Side-chain swaps in a nanobody against a DUF4326 protein

The target is a DUF4326 domain-containing protein from Phaeodactylibacter sp.

Target sequence: MPKRIHRKTRYTKLPEGAVLVTRGSRWGNPFRLVEHGGEYTREESIRLYREYIIKKIREEPERYDLSLLRGKDLACSCKLEELCHGDVLLELANGPAFA

Starting nanobody, numbered sequentially along the chain: QVQLVESGGGSVQAGGSLRLSCAASGNLLHVNTLGWFRQAPGKEREGVAALNRNFDITYYADSVKGRFTVSLDNAKNTVYLQMNSLKPEDTALYYCAARLDLDYYTDDPYALYAYWGQGTQVTVSA

Structure prediction before any mutation:
Amino acid sequence: MPKRIHRKTRYTKLPEGAVLVTRGSRWGNPFRLVEHGGEYTREESIRLYREYIIKKIREEPERYDLSLLRGKDLACSCKLEELCHGDVLLELANGPAFA
Amino acid sequence: QVQLVESGGGSVQAGGSLRLSCAASGNLLHVNTLGWFRQAPGKEREGVAALNRNFDITYYADSVKGRFTVSLDNAKNTVYLQMNSLKPEDTALYYCAARLDLDYYTDDPYALYAYWGQGTQVTVSA
């Protein structure tokens, strides 16, 4: 089962084939948490991210191609015990709606 | 490979306006930010405005806020810089640049640009 990987630093070695979904990439979450200098709680950020990324996938399917994520571990800076936008991406890329 | 071609430069009196265009072509799938930079003679190149196309966020240098506006026409792959209320100190060679997706976050909107145009001259007379 594909999973989230916690990337503690930019120097953390990632397994071959893992995809970075950090904020510097197209898969990043623009809805920053209060604890990172933003204005969103974790629940709000993830809810807004889901709406946002579905719209991006619909409007720019070549840039936001879910097949690039299917079956891949996703690396982000969030701790594994916390929900994050990486969980949304795992669901969308590997769920029944994935075509 | 990304190609960037600026146009719209020229000479204008102080208080006037110009609109710069930057046509982008090539493989744009990995381009996350399009930016405008300028370099006056004898000075370092500085960031002027940038547009993060992933998040649809714009950034401006303090010296141009309220006077310059950056925008993107996705259908034409063209980024614009509308420059109003121009001052002699805006005189510079203006460059369009593209930044690719990064493997880490940076909050500097003017860092790590990979592709650059050749520039278009803007001259503002007193």

All structures and binding changes described here are computed predictions, not experimental observations.

The D56P/D103G variant is predicted to bind far worse than the starting design, which stays the running best. Binder Asp56 had formed a salt bridge with target Lys56, and binder Asp103 a backbone hydrogen bond to target Arg7. The variant has no reliable pose. Both swaps remove negative charge near basic residues, which may explain the loss.

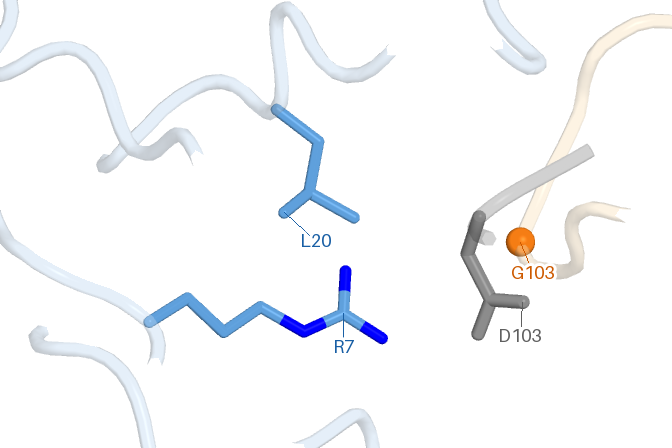
D103G overlaid on the earlier pose near target Arg7 and Leu20, with the old side chain gray, the new orange and target residues blue. Throughout, dashed lines are the polar contacts of just the one model drawn; the text goes by what most predictions agree on, which may be fewer bonds.

Predicted binding deteriorates sharply after R53E/N54R, and the binder cannot be placed with confidence. Its Arg53 had paired with target Glu60, while its Asn54 hydrogen-bonded to target Tyr52, Lys56, Arg63 and Tyr64. Glutamate may repel Glu60, and arginine may be too long for the asparagine's site.

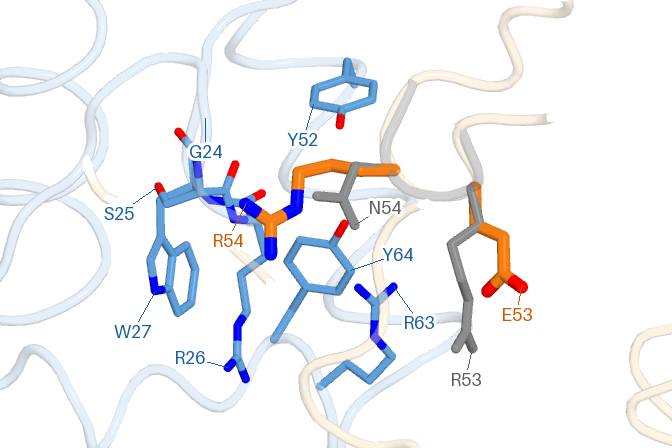
R53E/N54R overlaid on the earlier pose near target Arg26, Tyr52, Arg63 and Tyr64.

Once D103Q/Y104F is in the sequence, expected affinity is far lower. Binder Asp103 had contacted target Arg7, and binder Tyr104 had rested against target Arg10. No dependable pose emerges, but the lost charge or hydroxyl could matter beside these arginines.

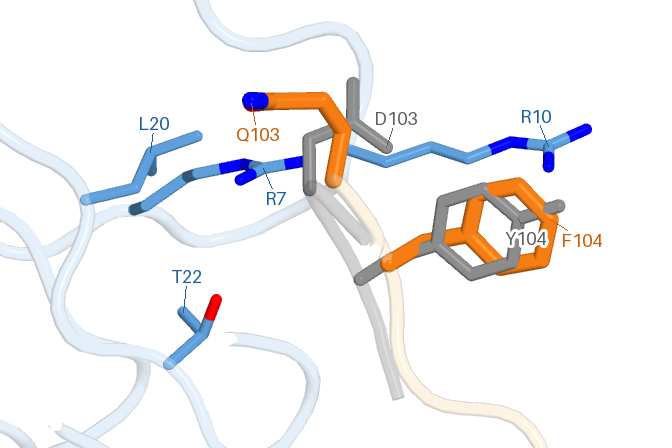
D103Q/Y104F overlaid on the earlier pose near target Arg7 and Arg10.

The R53N/F55P variant is severely impaired in modelled binding, and its placement is uncertain. Binder Phe55 had lain against target Arg23, Gly28, Asn29 and Pro30, a surface that proline probably cannot cover. The accompanying swap removes the charge that paired with target Glu60.

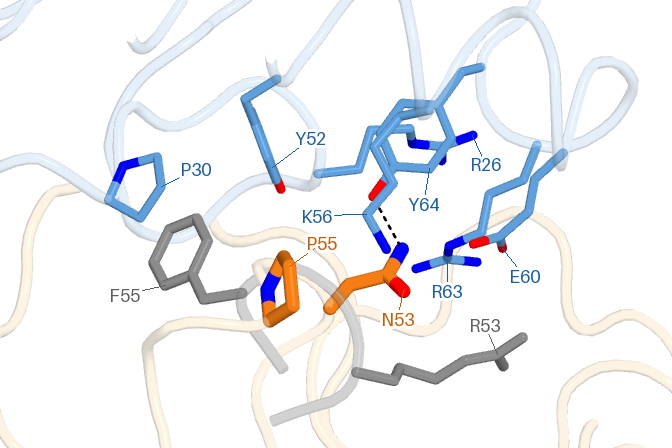
R53N/F55P with target Pro30, Lys56, Glu60 and Arg63.

Computed binding deteriorates after L29S/N32H. Binder Ser29 keeps leucine's contacts with target Arg63 but not Glu62, and binder His32 only grazes the surface where asparagine hydrogen-bonded to the backbone of target Gly24. New contacts elsewhere, including a salt bridge from binder Asp101 to target Arg63, apparently do not compensate.

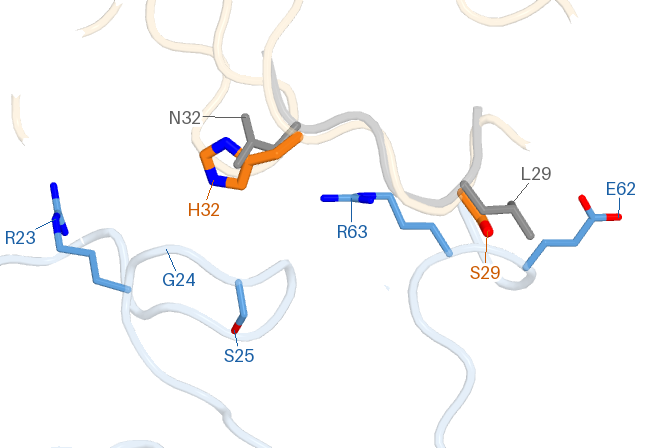
L29S/N32H with target Gly24, Glu62 and Arg63.

With L29F/V31Y in place, predicted affinity is much lower. Both original CDR1 residues had hydrogen-bonded to target Arg63 through their backbones. Introducing both rings together may disturb the loop, although there is no trustworthy pose to confirm this.

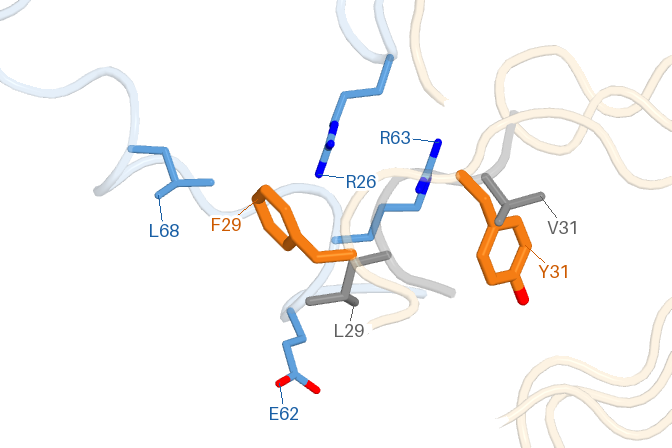
L29F/V31Y with target Arg26, Glu62, Arg63 and Leu68.

The V31R/F55S variant is predicted to bind far more weakly, with no settled pose. Serine gives up the ring that covered target Gly28 to Pro30, while arginine adds a possibly repulsive charge where binder Val31 had bonded to target Arg63.

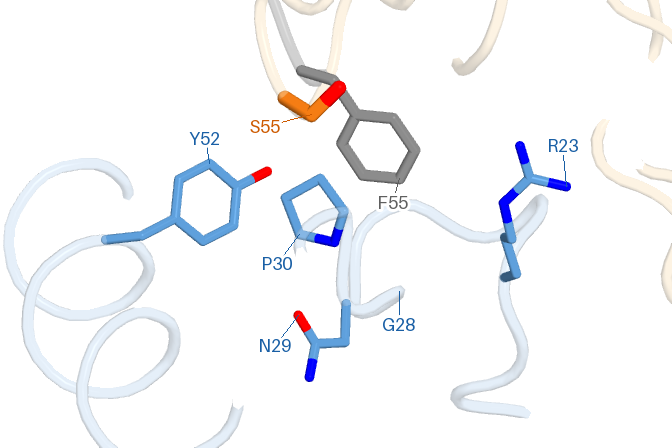
F55S with target Arg23, Gly28, Asn29 and Pro30.

Modelled binding improves after L102A/Y105E, and this variant becomes the running best. Binder Ala102 keeps the backbone-to-backbone hydrogen bond with target Gly24 and also bonds to Ser25. Where binder Tyr105 had hydrogen-bonded to target Arg23, glutamate forms salt bridges with target Arg23 and Arg32. Charge pairing plausibly helps, though either swap could be responsible.

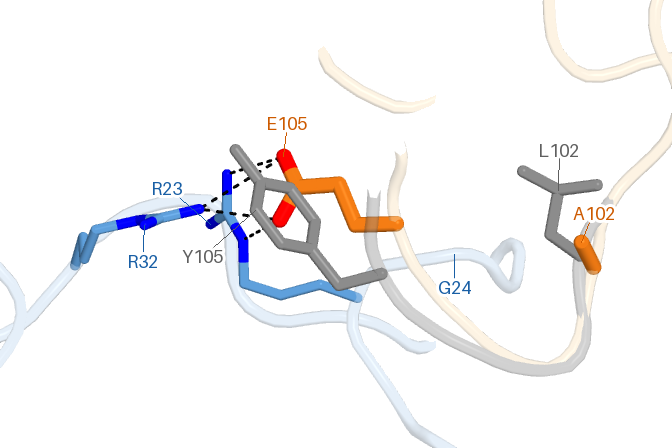
L102A/Y105E with target Arg23, Gly24 and Arg32.

Once R53I/E105Y enters this new running best, expected affinity is lower. Binder Ile53 loses the salt bridge to target Glu60 and scarcely reaches target Arg63. The restored Tyr105 makes no stable contact in place of the bridges to target Arg23 and Arg32, so lost charge pairing at either position could account for the decline.

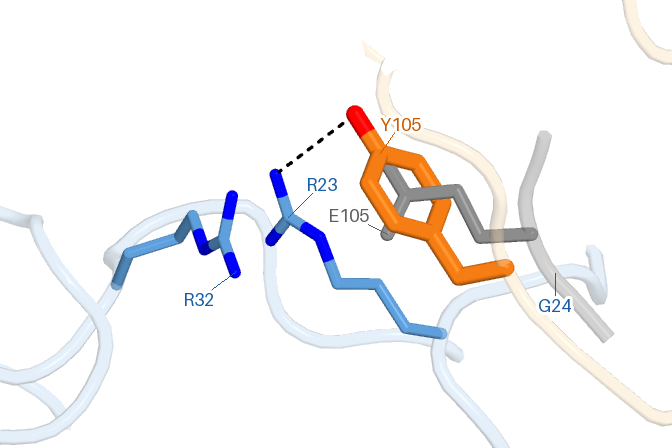
E105Y with target Arg23, Gly24 and Arg32.

The L29G/D103G variant is greatly impaired in computed binding and lacks a reliable pose. Binder Leu29 had packed against target Glu62 and Arg63, and binder Asp103 forms a salt bridge with target Arg7 in the running best. Glycine removes both side chains and may loosen both loops.

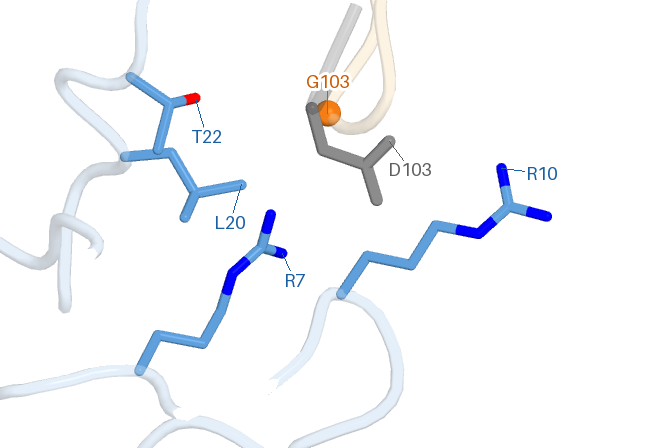
D103G overlaid on the earlier pose near target Arg7 and Arg10.

Predicted binding falls steeply after V31G/E105S, leaving the binder's position unresolved. Serine cannot reproduce glutamate's salt bridges with target Arg23 and Arg32, and glycine may unsettle the binder backbone that bonded to target Arg63.

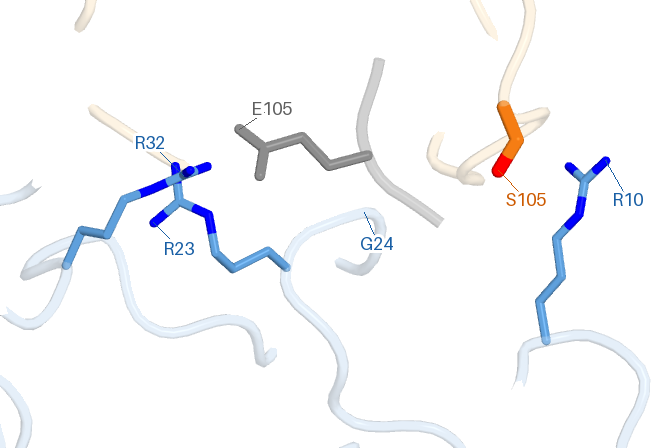
E105S overlaid on the earlier pose near target Arg23 and Arg32.

With R53I/A102L in the sequence, modelled affinity is lower. Binder Ile53 still leans on target Arg63 but loses arginine's bonds to target Lys56 and Glu60. Binder Leu102 bonds to target Gly24 but not Ser25, and binder Asp101 loses some contact with target Arg26. Together, these losses seem to outweigh a new backbone bond from binder Leu28 to target Arg63.

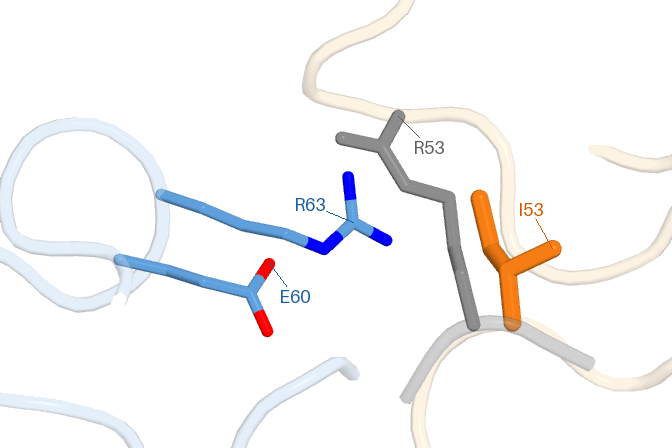
R53I with target Glu60 and Arg63.

The L29W/A102H variant is predicted to bind better and is carried forward as the running best. Binder Trp29 gives up leucine's contact with target Glu62 and its backbone bond to Arg63, but packs against target Arg26, Arg63 and Leu68. Binder His102 keeps the backbone bond to target Gly24 and adds packing there, while losing the Ser25 bond.

Elsewhere, binder Asp103 gains a salt bridge to target Arg10, and binder Asp107 gains bridges to target Arg23 and Arg32, while binder Asp101 and Glu105 lose some contacts. Tryptophan's broad ring suits the flat faces of arginines and the nonpolar leucine, but the gain could also come from histidine and the new CDR3 pairings.

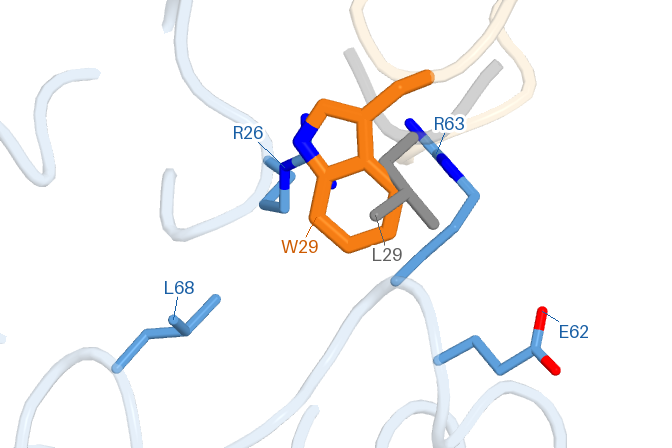
L29W with target Arg26, Glu62, Arg63 and Leu68.

Computed binding deteriorates greatly after R53E/Y104F, and no credible pose results. Binder Arg53 had packed against target Arg63 despite their like charges, so glutamate might seem a better partner. Any such benefit is apparently outweighed, perhaps by repulsion from target Glu60 or by the loss of the binder's tyrosine hydroxyl near target Arg10.

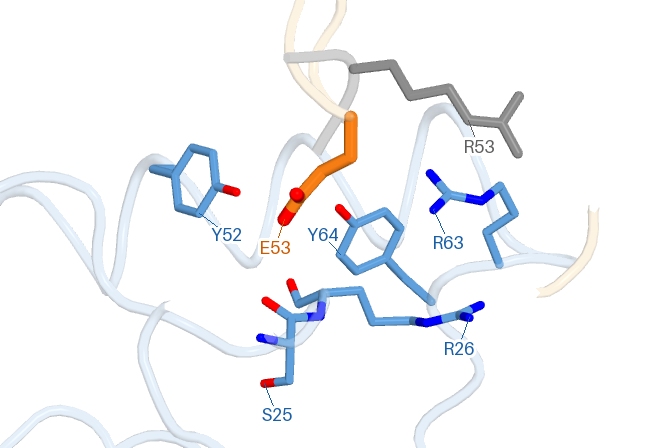
R53E overlaid on the earlier pose near target Arg26, Tyr52 and Arg63.

Once W29R/V31Y is introduced, expected affinity is lower. Binder Arg29 hydrogen-bonds to the backbone of target Glu62, but forfeits tryptophan's packing and brings positive charge close to target Arg26. Binder Tyr31 retains valine's backbone bond to target Arg63. The contacts point toward position 29, although the swaps are not tested separately.

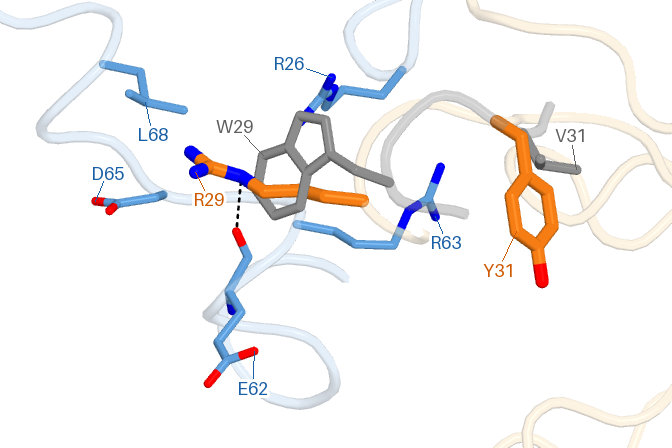
W29R/V31Y with target Arg26, Glu62, Arg63 and Leu68.

The N54Q/H102E variant is heavily impaired in predicted binding and cannot be reliably positioned. Binder Asn54 had fitted among target Arg26, Tyr52, Lys56, Arg63 and Tyr64, where even a slightly longer amide may not fit. Glutamate also removes the binder's histidine ring from beside target Gly24.

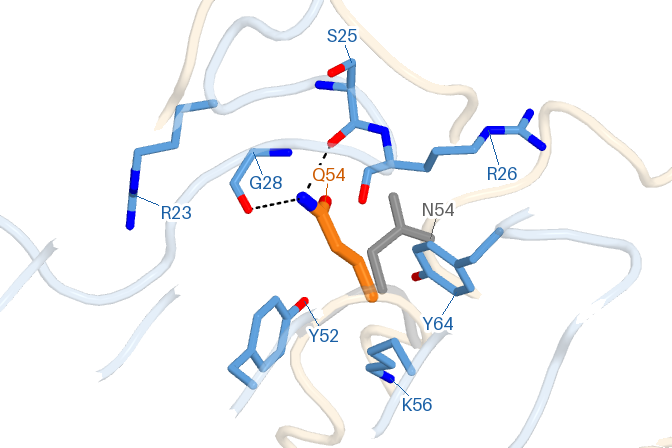
N54Q with target Arg26, Tyr52, Lys56 and Tyr64.

Modelled binding drops sharply after N54V/D107Q, again without a dependable pose. Valine cannot make asparagine's side-chain hydrogen bond to target Arg63, and glutamine lacks the charge that paired binder Asp107 with target Arg23 and Arg32. Either loss could contribute.

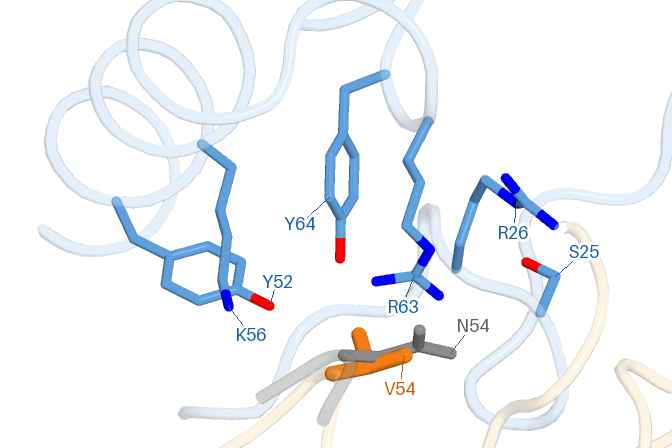
N54V with target Arg26, Tyr52, Lys56, Arg63 and Tyr64.

The best design overall carries L29W/L102H/Y105E relative to the start. It is predicted to bind far better than the starting nanobody, with moderate confidence in its modelled interface.

Final sequence: QVQLVESGGGSVQAGGSLRLSCAASGNLWHVNTLGWFRQAPGKEREGVAALNRNFDITYYADSVKGRFTVSLDNAKNTVYLQMNSLKPEDTALYYCAARLDHDYETDDPYALYAYWGQGTQVTVSA

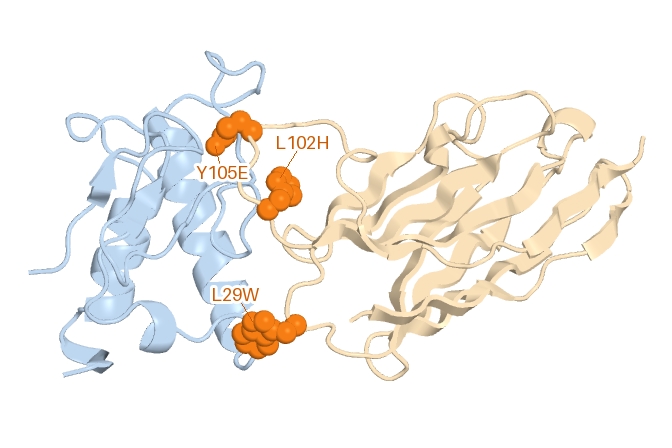
The final complex, with the target pale blue, the binder pale orange and the side chains changed by L29W/L102H/Y105E as orange spheres.

The predictions favor a binder that meets this target's arginine-rich loops with an acidic CDR3. Binder Asp101 pairs with target Arg26, Asp103 with target Arg7 and Arg10, and Asp107 with target Arg23 and Arg32. Binder Glu105 arrives in an improved variant but is not among the final contacts, so its lasting role is uncertain. Rings on the binder supply much of the packing: Trp29 against target Arg26, Arg63 and Leu68, Phe55 against target Gly28 to Pro30, His102 against target Gly24, and Tyr104 against target Arg10. The predictions also favor keeping the binder's compact, hydrogen-bonding Asn54, its charged neighbors Arg53 and Asp56, and Val31, whose backbone bonds to target Arg63.

They disfavor variants that neutralize the CDR3 acids, put glycine or proline at contact positions, shrink binder residue 29 or 55, or add positive charge beside target Arg26. Even variants with conservative swaps such as N54Q or Y104F fare poorly. Because every variant changes two positions, these preferences for individual side chains remain inferences.